The target is a mitochondrial import inner membrane translocase subunit from Lichtheimia, possibly just one domain of it.

Target sequence: MADGEQGLPGGLGGVSTDPTTPKQTVDDYLKQYGGPNSALSKNCDPECSAAADEQKRQECYKTCIKAIAPLMDLPEPQF

Starting nanobody, numbered sequentially along the chain: DVQLVESGGGLVQPGGSLRLSCAASESIAGISFLAWYRQGPGEQRELVAVIFSNGNTEYADSVKGRFTISRDNAKNMVYLLMSNLRPEDTAVYYCNRVDGEPWGQGTQVTVSS

The predicted pose of the binder on its target:
């Protein structure tokens, strides 16, 4: 980590000289912490993958991630 | 909003068992994620267990093998069966939808000899 950066760049939430967003998307979270054998895929895909539309799918995954992340020692999402 | 009212707490000795109940004011059949949380003295509220609409469950590591969450959609009830209780399980226990509001008053569980 360089001395010139403002704040700590954990999940890059809340601070940075980085021009990318201060919020992550559901897809970003799933890409980083999901996967074929992950707790997220195993619990969330059955619940959320058949949602009626993309908005409902996104909301389902947001809620599911909030339920799973604390139980699996995953980072708190910054949606 | 669904109101959820917790009950069943009390004083219990270490190693004992207790079943908490959560009564909903409306049908829970369409609620995808129902959960128990707890808040110990001077601590932040933490998620303890979640039950999904398909019946899957997940637990915090600290309670795995000792706690069982269940739901009875016909009675609009959520339960938490707690076994082999330890002093560190002492907390106010809350039932809610994951990411939901409002919170109930909770039910106090005290594990002490």
């Amino acid at each position: 980590m360089a001395d010139g950066e403002q704040g700590l760049p954990g999940g890059l939430g809340g601070v940075s000289t980085d021009p990318t967003t201060p919020k992550q998307t559901v897809d970003d979270y799933l890409k980083q912490y999901g996967g074929p054998n992950s707790a997220l895929s195993k619990n969330c895909d059955p619940e959320c993958s058949a949602a009626a539309d993309e908005q409902k799918r996104q909301e389902c995954y947001k809620t599911c991630i909030k339920a799973i992340a604390p139980l699996m020692d995953l980072p708190e999402p910054q949606f | 909003d669904v109101q959820l009212v917790e009950s069943g707490g009390g004083l219990v000795q270490p190693g004992g068992s207790l079943r908490l109940s959560c009564a909903a004011s409306e049908s829970i059949a369409g609620i995808s994620f129902l959960a128990w949380y707890r808040q110990g003295p001077g601590e932040q509220r933490e998620l303890v267990a979640v039950i999904f609409s398909n019946g899957n469950t997940e637990y915090a590591d600290s309670v795995k093998g000792r706690f069982t969450i269940s739901r009875d959609n016909a009675k609009n009830m959520v339960y938490l069966l707690m076994s082999n209780l330890r002093p560190e399980d002492t907390a106010v226990y809350y039932c809610n939808r994951v990411d939901g509001e409002p919170w109930g008053q909770g039910t106090q569980v005290t594990v002490s000899s």

All structures and binding effects described here are computed predictions, and none has been measured.

Round 1. What does E58N+Y59N+V98I do to the starting nanobody?

Prediction: A gain, and the variant becomes the running best. In the binder's CDR2, Asn58 keeps the hydrogen bond that Glu58 makes to target Asn43 and still lies against Ile68, but exchanges packing on Asn43 for packing on Met72. A neutral amide may suit these nonpolar neighbours better than a charge. Position 59 only grazes target Leu71 either way, and in CDR3, Ile98 covers target Thr63 and Ala67 as valine does. This round cannot separate the three effects.

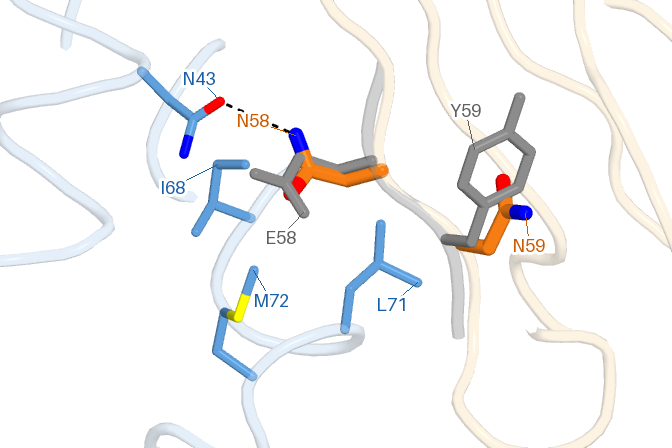
E58N+Y59N beside target Asn43, Ile68, Leu71 and Met72, with old side chains gray, new ones orange and target residues blue. Only one of the repeated predictions is pictured each time, with dashes for its possible hydrogen bonds; the text goes by what most predictions agree on, which may be fewer bonds.

Round 2. How does V50S, in CDR2, compare?

Prediction: It scores level with the running best and is not kept. Val50 rests on target Leu71, whereas serine sits against Ala67 and hydrogen bonds to its backbone. Binder Phe33 also picks up target Ala67, and binder Ile98 picks up Lys66. The new contacts seem to offset the lost hydrophobic one.

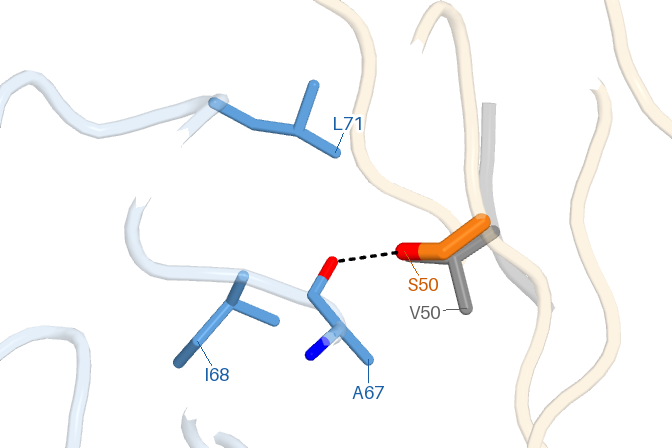
V50S with target Ala67, Ile68 and Leu71.

Round 3. What comes of F33M+N58Q?

Prediction: No real change, so the running best stands. Phe33, in CDR1, spans target Glu47, Cys60, Thr63 and Cys64, while methionine reaches only Thr63 and Cys64. Gln58 keeps the contacts of Asn58 and adds packing on target Asn43. The binder's framework residue Leu47 loses touch with target Pro70.

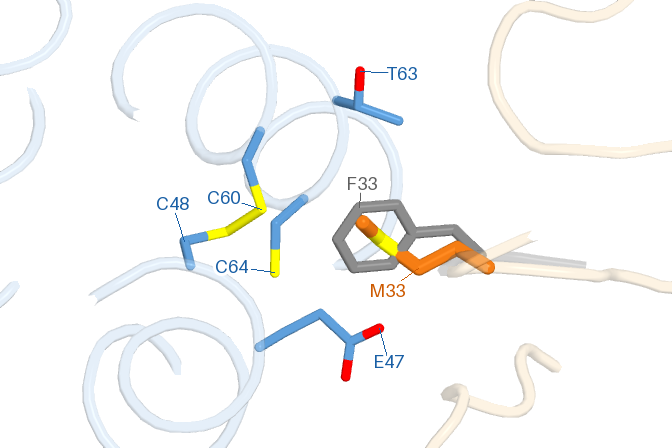
F33M with target Glu47, Cys60, Thr63 and Cys64.

Round 4. And F33T?

Prediction: A large loss. Threonine merely brushes target Thr63 and Ala67, vacating the surface that the ring covers. Its neighbours are affected too: binder Ser32 loses its hydrogen bond and packing with target Glu47, and binder Phe52 leaves Asn43 while gaining Ala67. A short, polar side chain is probably too small to support this part of the interface.

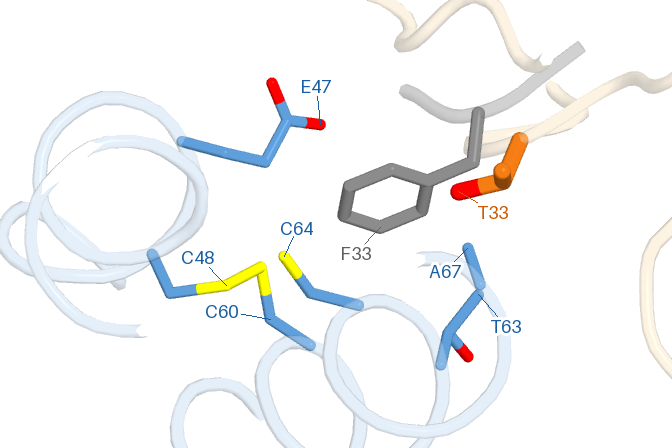
F33T with target Glu47, Cys60, Thr63, Cys64 and Ala67.

Round 5. What happens with I98L?

Prediction: The variant scores far below the running best. Ile98 lies on target Thr63 and Ala67, but with leucine the complex cannot be placed reliably, so there are no new contacts to read. The two residues are the same size, which points to shape: isoleucine, like valine, branches next to the backbone, and leucine branches farther out.

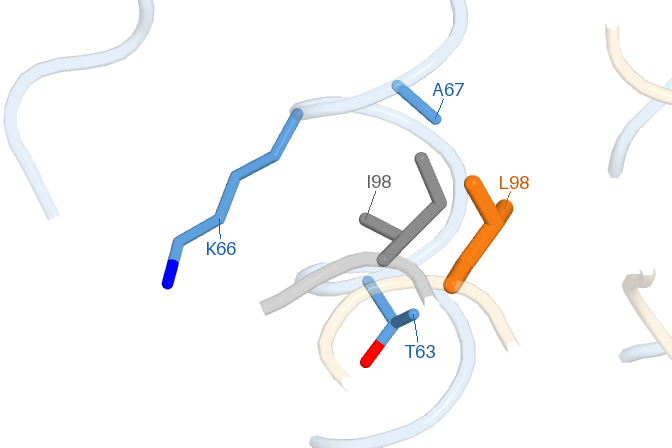
I98L with target Thr63, Lys66 and Ala67.

Round 6. How does F33W+N59Q fare?

Prediction: The pair brings a large loss and leaves the binding pose uncertain. Tryptophan may be too bulky for the space that Phe33 fills among target Glu47, Cys60, Thr63 and Cys64. Binder Asn59 hardly meets the target, making it the less likely cause, though the mutations are not separated here.

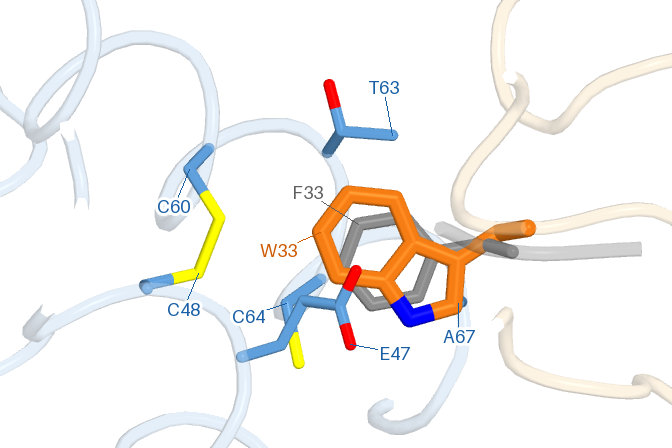
F33W with target Glu47, Cys60, Thr63, Cys64 and Ala67.

Round 7. What is the effect of I98V+D99G in CDR3?

Prediction: It scores below the running best. Val98 retains target Thr63 and Ala67 and adds Lys66. Asp99 packs against that lysine and forms a salt bridge with it, whereas glycine makes no lasting contact. Losing the charge pair is the likelier cause, and glycine may also loosen the loop.

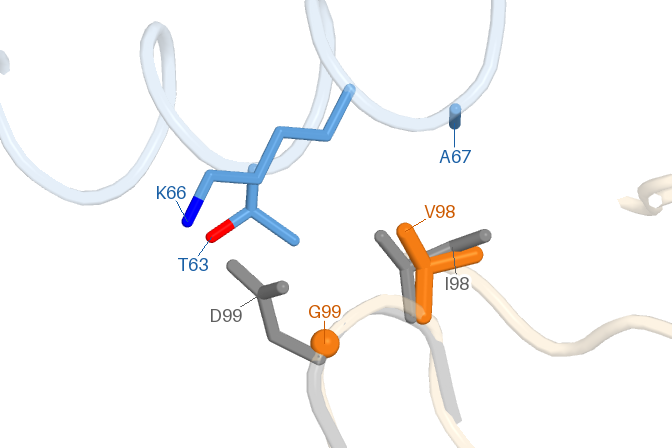
I98V+D99G with target Thr63, Lys66 and Ala67.

Round 8. What does N58Q do by itself?

Prediction: Essentially no change, and Asn58 stays. The longer amide preserves the hydrogen bond to target Asn43 and the packing on Ile68 and Met72. It adds packing on Asn43, while binder Leu47 slips off target Pro70. Either amide appears to fit, which suggests that Met33 is tolerated in round 3 without help from Gln58.

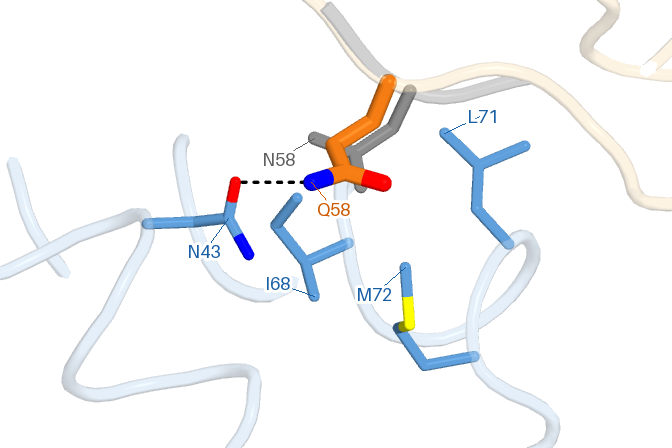
N58Q with target Asn43, Ile68, Leu71 and Met72.

Round 9. Where does F33Y land?

Prediction: Far below the running best, with no dependable pose. Tyrosine adds only a hydroxyl to the ring that sits against target Glu47, Cys60, Thr63 and Cys64. A plausible reading is that this site has no room at the ring's tip, or no partner for a buried polar group.

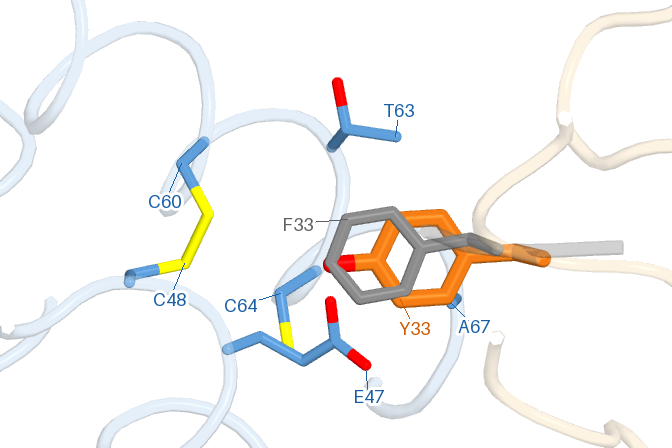
F33Y with target Glu47, Cys60, Thr63, Cys64 and Ala67.

Round 10. What follows from S53G+N54Y+I98L?

Prediction: A large loss. In CDR2, Gly53 replaces the serine's hydrogen bond to target Glu47 with one from its backbone. Asn54 only skims target Pro46 and Glu47, but Tyr54 packs on both and on Asn43, hydrogen bonds to the backbone of Lys42 and Asn43, and bonds to Glu47 through its own backbone. Binder Asn56 also gains a hydrogen bond to Asn43.

Leu98 still meets target Thr63 and Ala67, although binder Asp99 stops packing on Lys66 and binder Leu47 leaves Pro70. The richer CDR2 contacts do not explain the result. I98L, costly alone in round 5, could account for it.

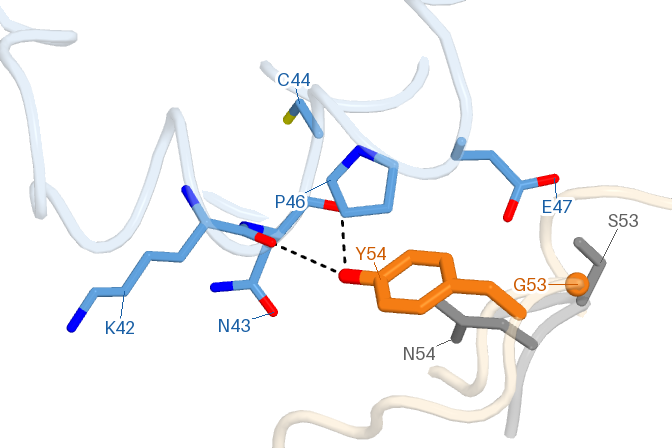
S53G+N54Y with target Lys42, Asn43, Pro46 and Glu47.

Round 11. How does F33L+V50H+I98M turn out?

Prediction: It falls far below the running best, and no trustworthy pose emerges. The mutations alter the binder's hydrophobic contacts together: Phe33 near target Cys60 and Cys64, Val50 on Leu71, and Ile98 on Thr63 and Ala67. Leucine lacks the flat ring, histidine is larger and more polar than valine, and methionine is unbranched. Any of them could contribute.

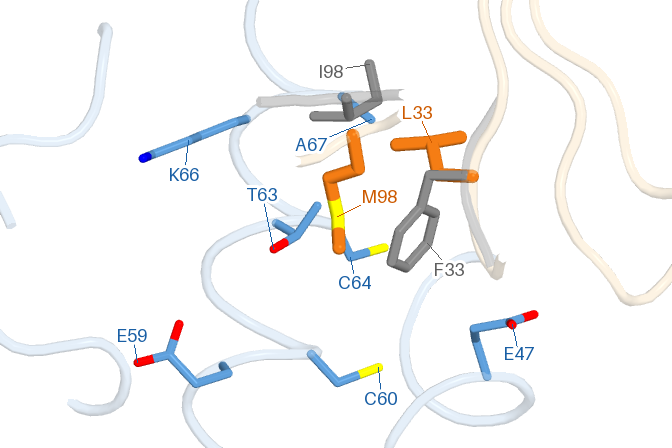
F33L+I98M, laid onto the running best's pose, with target Glu47, Cys60, Thr63, Cys64, Lys66 and Ala67.

Round 12. What about F33L alone?

Prediction: A loss, though smaller than in round 11. Leucine holds target Thr63 and Cys64 but gives up Glu47 and Cys60, and binder Leu47 loses target Pro70. Met33 shows the same pattern without a penalty, so the contacts do not explain the difference. Perhaps flexible methionine adapts to the site better than branched leucine.

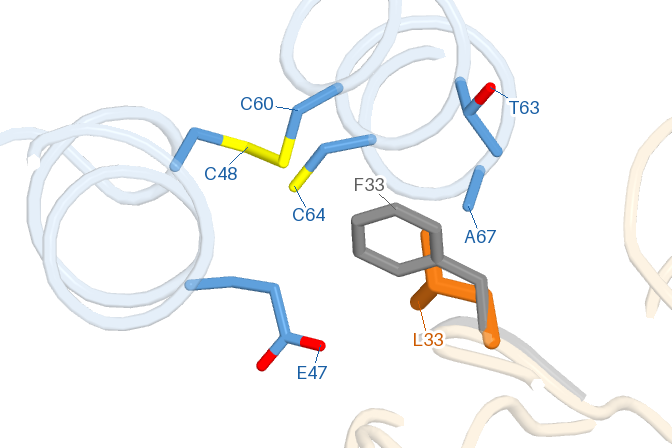
F33L with target Glu47, Cys60, Thr63, Cys64 and Ala67.

Round 13. What does S32M change in CDR1?

Prediction: The design scores below the running best. Ser32 both touches target Glu47 and hydrogen bonds to it. Methionine keeps the packing and extends to Cys60, but has no hydroxyl to offer the carboxylate. The hydrogen bond appears to be worth more than the extra nonpolar contact.

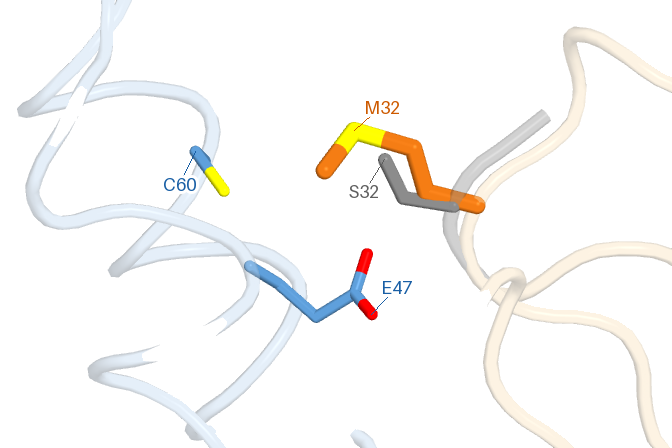
S32M with target Glu47 and Cys60.

Round 14. What is the result of F33Y+I98P+D99S?

Prediction: A large loss, with the pose unresolved. Tyr33 does this by itself in round 9, so little can be learned about the other mutations. In principle, proline constrains the CDR3 backbone where Ile98 meets target Thr63 and Ala67, and serine cannot reproduce the salt bridge from Asp99 to target Lys66.

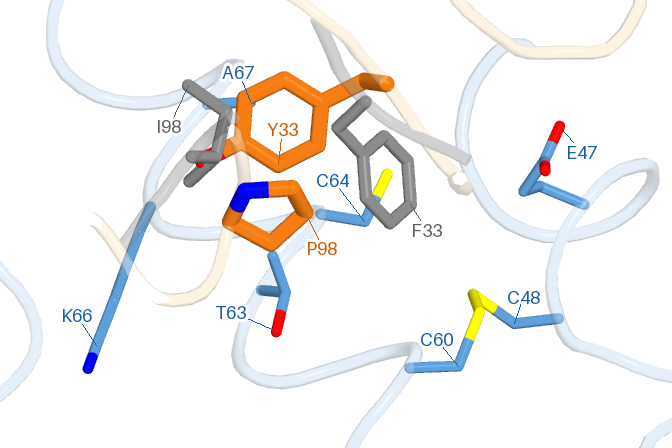
F33Y+I98P, laid onto the running best's pose, with target Glu47, Cys60, Thr63, Cys64, Lys66 and Ala67.

Round 15. How does N58D+D99E compare?

Prediction: It scores far below the running best and yields no reliable complex. Asp58 puts a charge where asparagine bonds to target Asn43 beside nonpolar Ile68 and Met72. Glu99 keeps the charge that pairs with target Lys66 but carries it farther out. Either could be responsible, although the starting design holds a pose with Glu58, so an acid at 58 is not enough to explain this.

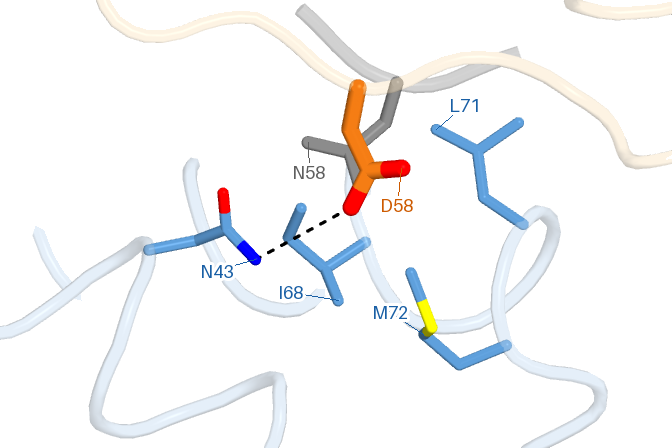
N58D with target Asn43, Ile68, Leu71 and Met72.

Round 16. What happens with F52L, in CDR2?

Prediction: A gain, making this the new running best. Phe52 lies against target Asn43, Cys64 and Ile68, and leucine retains only Asn43. That reduced contact does not explain the improvement. One possibility is that the smaller side chain lets the surrounding loops settle more comfortably on the target's helices.

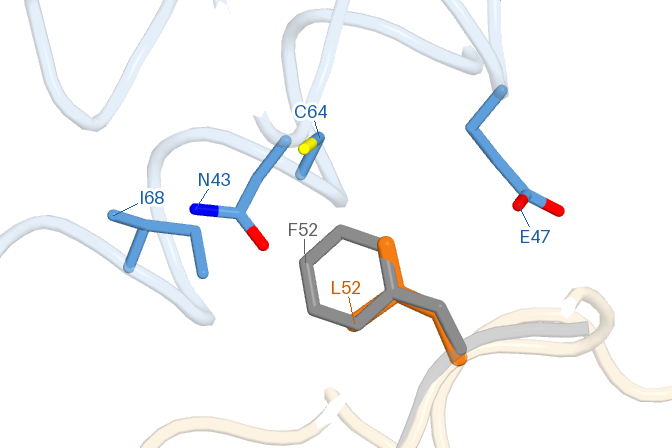
F52L with target Asn43, Glu47, Cys64 and Ile68.

Round 17. With Leu52 in place, what does F33L+S53T do?

Prediction: It brings a large loss. Leu33 again reaches only target Thr63 and Cys64. Thr53 keeps the serine's hydrogen bond to target Glu47 and adds another from its backbone, but binder Ser32 no longer packs on Glu47. The drop exceeds that of F33L in round 12, which could reflect the threonine or the removal of both neighbouring rings, at 33 and 52.

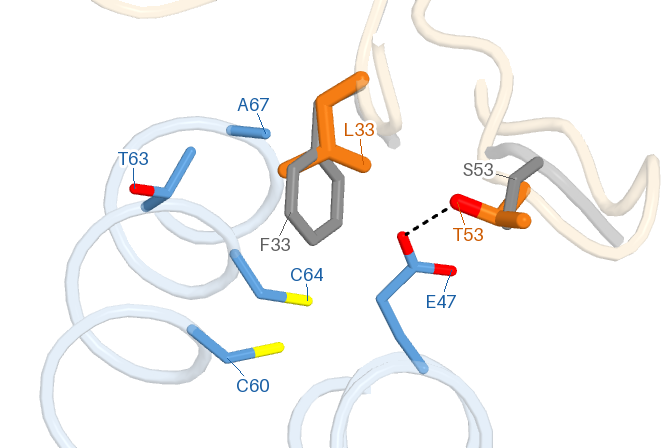
F33L+S53T with target Glu47, Cys60, Thr63, Cys64 and Ala67.

Round 18. What comes of N59Y+I98V?

Prediction: The variant scores above the running best and replaces it. Both mutations restore starting residues. Tyr59 grazes target Leu71 just as asparagine does, and Val98 covers Thr63, Lys66 and Ala67, all of which Ile98 also touches in the Leu52 design. The unchanged contacts offer no explanation, and neither mutation can be credited alone.

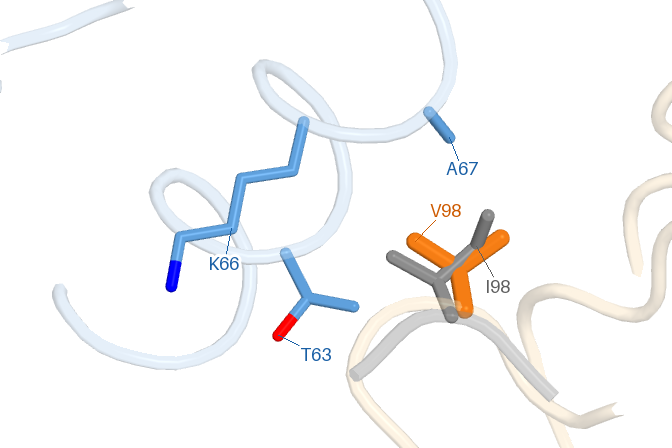
I98V with target Thr63, Lys66 and Ala67.

Which design is best overall?

The round 18 design, which differs from the start only by F52L+E58N. It scores far above the starting nanobody, and its predicted interface is moderately confident. Reversing the other round 1 mutations suggests that E58N supplies that early gain, though it is never tested alone.

Final sequence: DVQLVESGGGLVQPGGSLRLSCAASESIAGISFLAWYRQGPGEQRELVAVILSNGNTNYADSVKGRFTISRDNAKNMVYLLMSNLRPEDTAVYYCNRVDGEPWGQGTQVTVSS

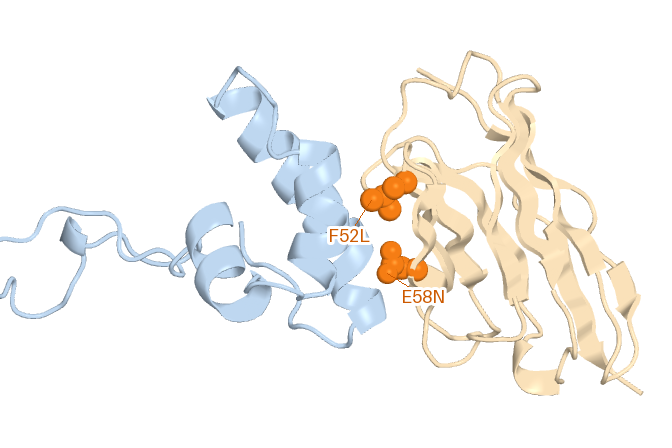
The final complex, with the target pale blue, the binder pale orange and side chains that differ from the start as orange spheres.

What does this target want from a binder?

The predictions favor closely fitted hydrophobic side chains on its helices, with polar partners around them. Binder position 33 is especially sensitive: phenylalanine covers target Glu47, Cys60, Thr63 and Cys64, and methionine is the only tolerated substitute among those tried. Position 98 suits valine or isoleucine against Thr63, Lys66 and Ala67. Binder Leu47 covers target Ala67, Pro70 and Leu71, position 50 accepts valine or serine, and position 52 does better with leucine than phenylalanine.

For the polar contacts, the predictions favor serines at binder positions 32 and 53 for target Glu47, a neutral amide at 58 for target Asn43, and aspartate at 99 for target Lys66. They argue against threonine, leucine, tyrosine and probably tryptophan at 33, leucine at 98, methionine at 32, and probably giving up the salt bridge at 99. Extra contacts alone are a poor guide, since a variant that adds many can score lower and one that sheds some can score higher.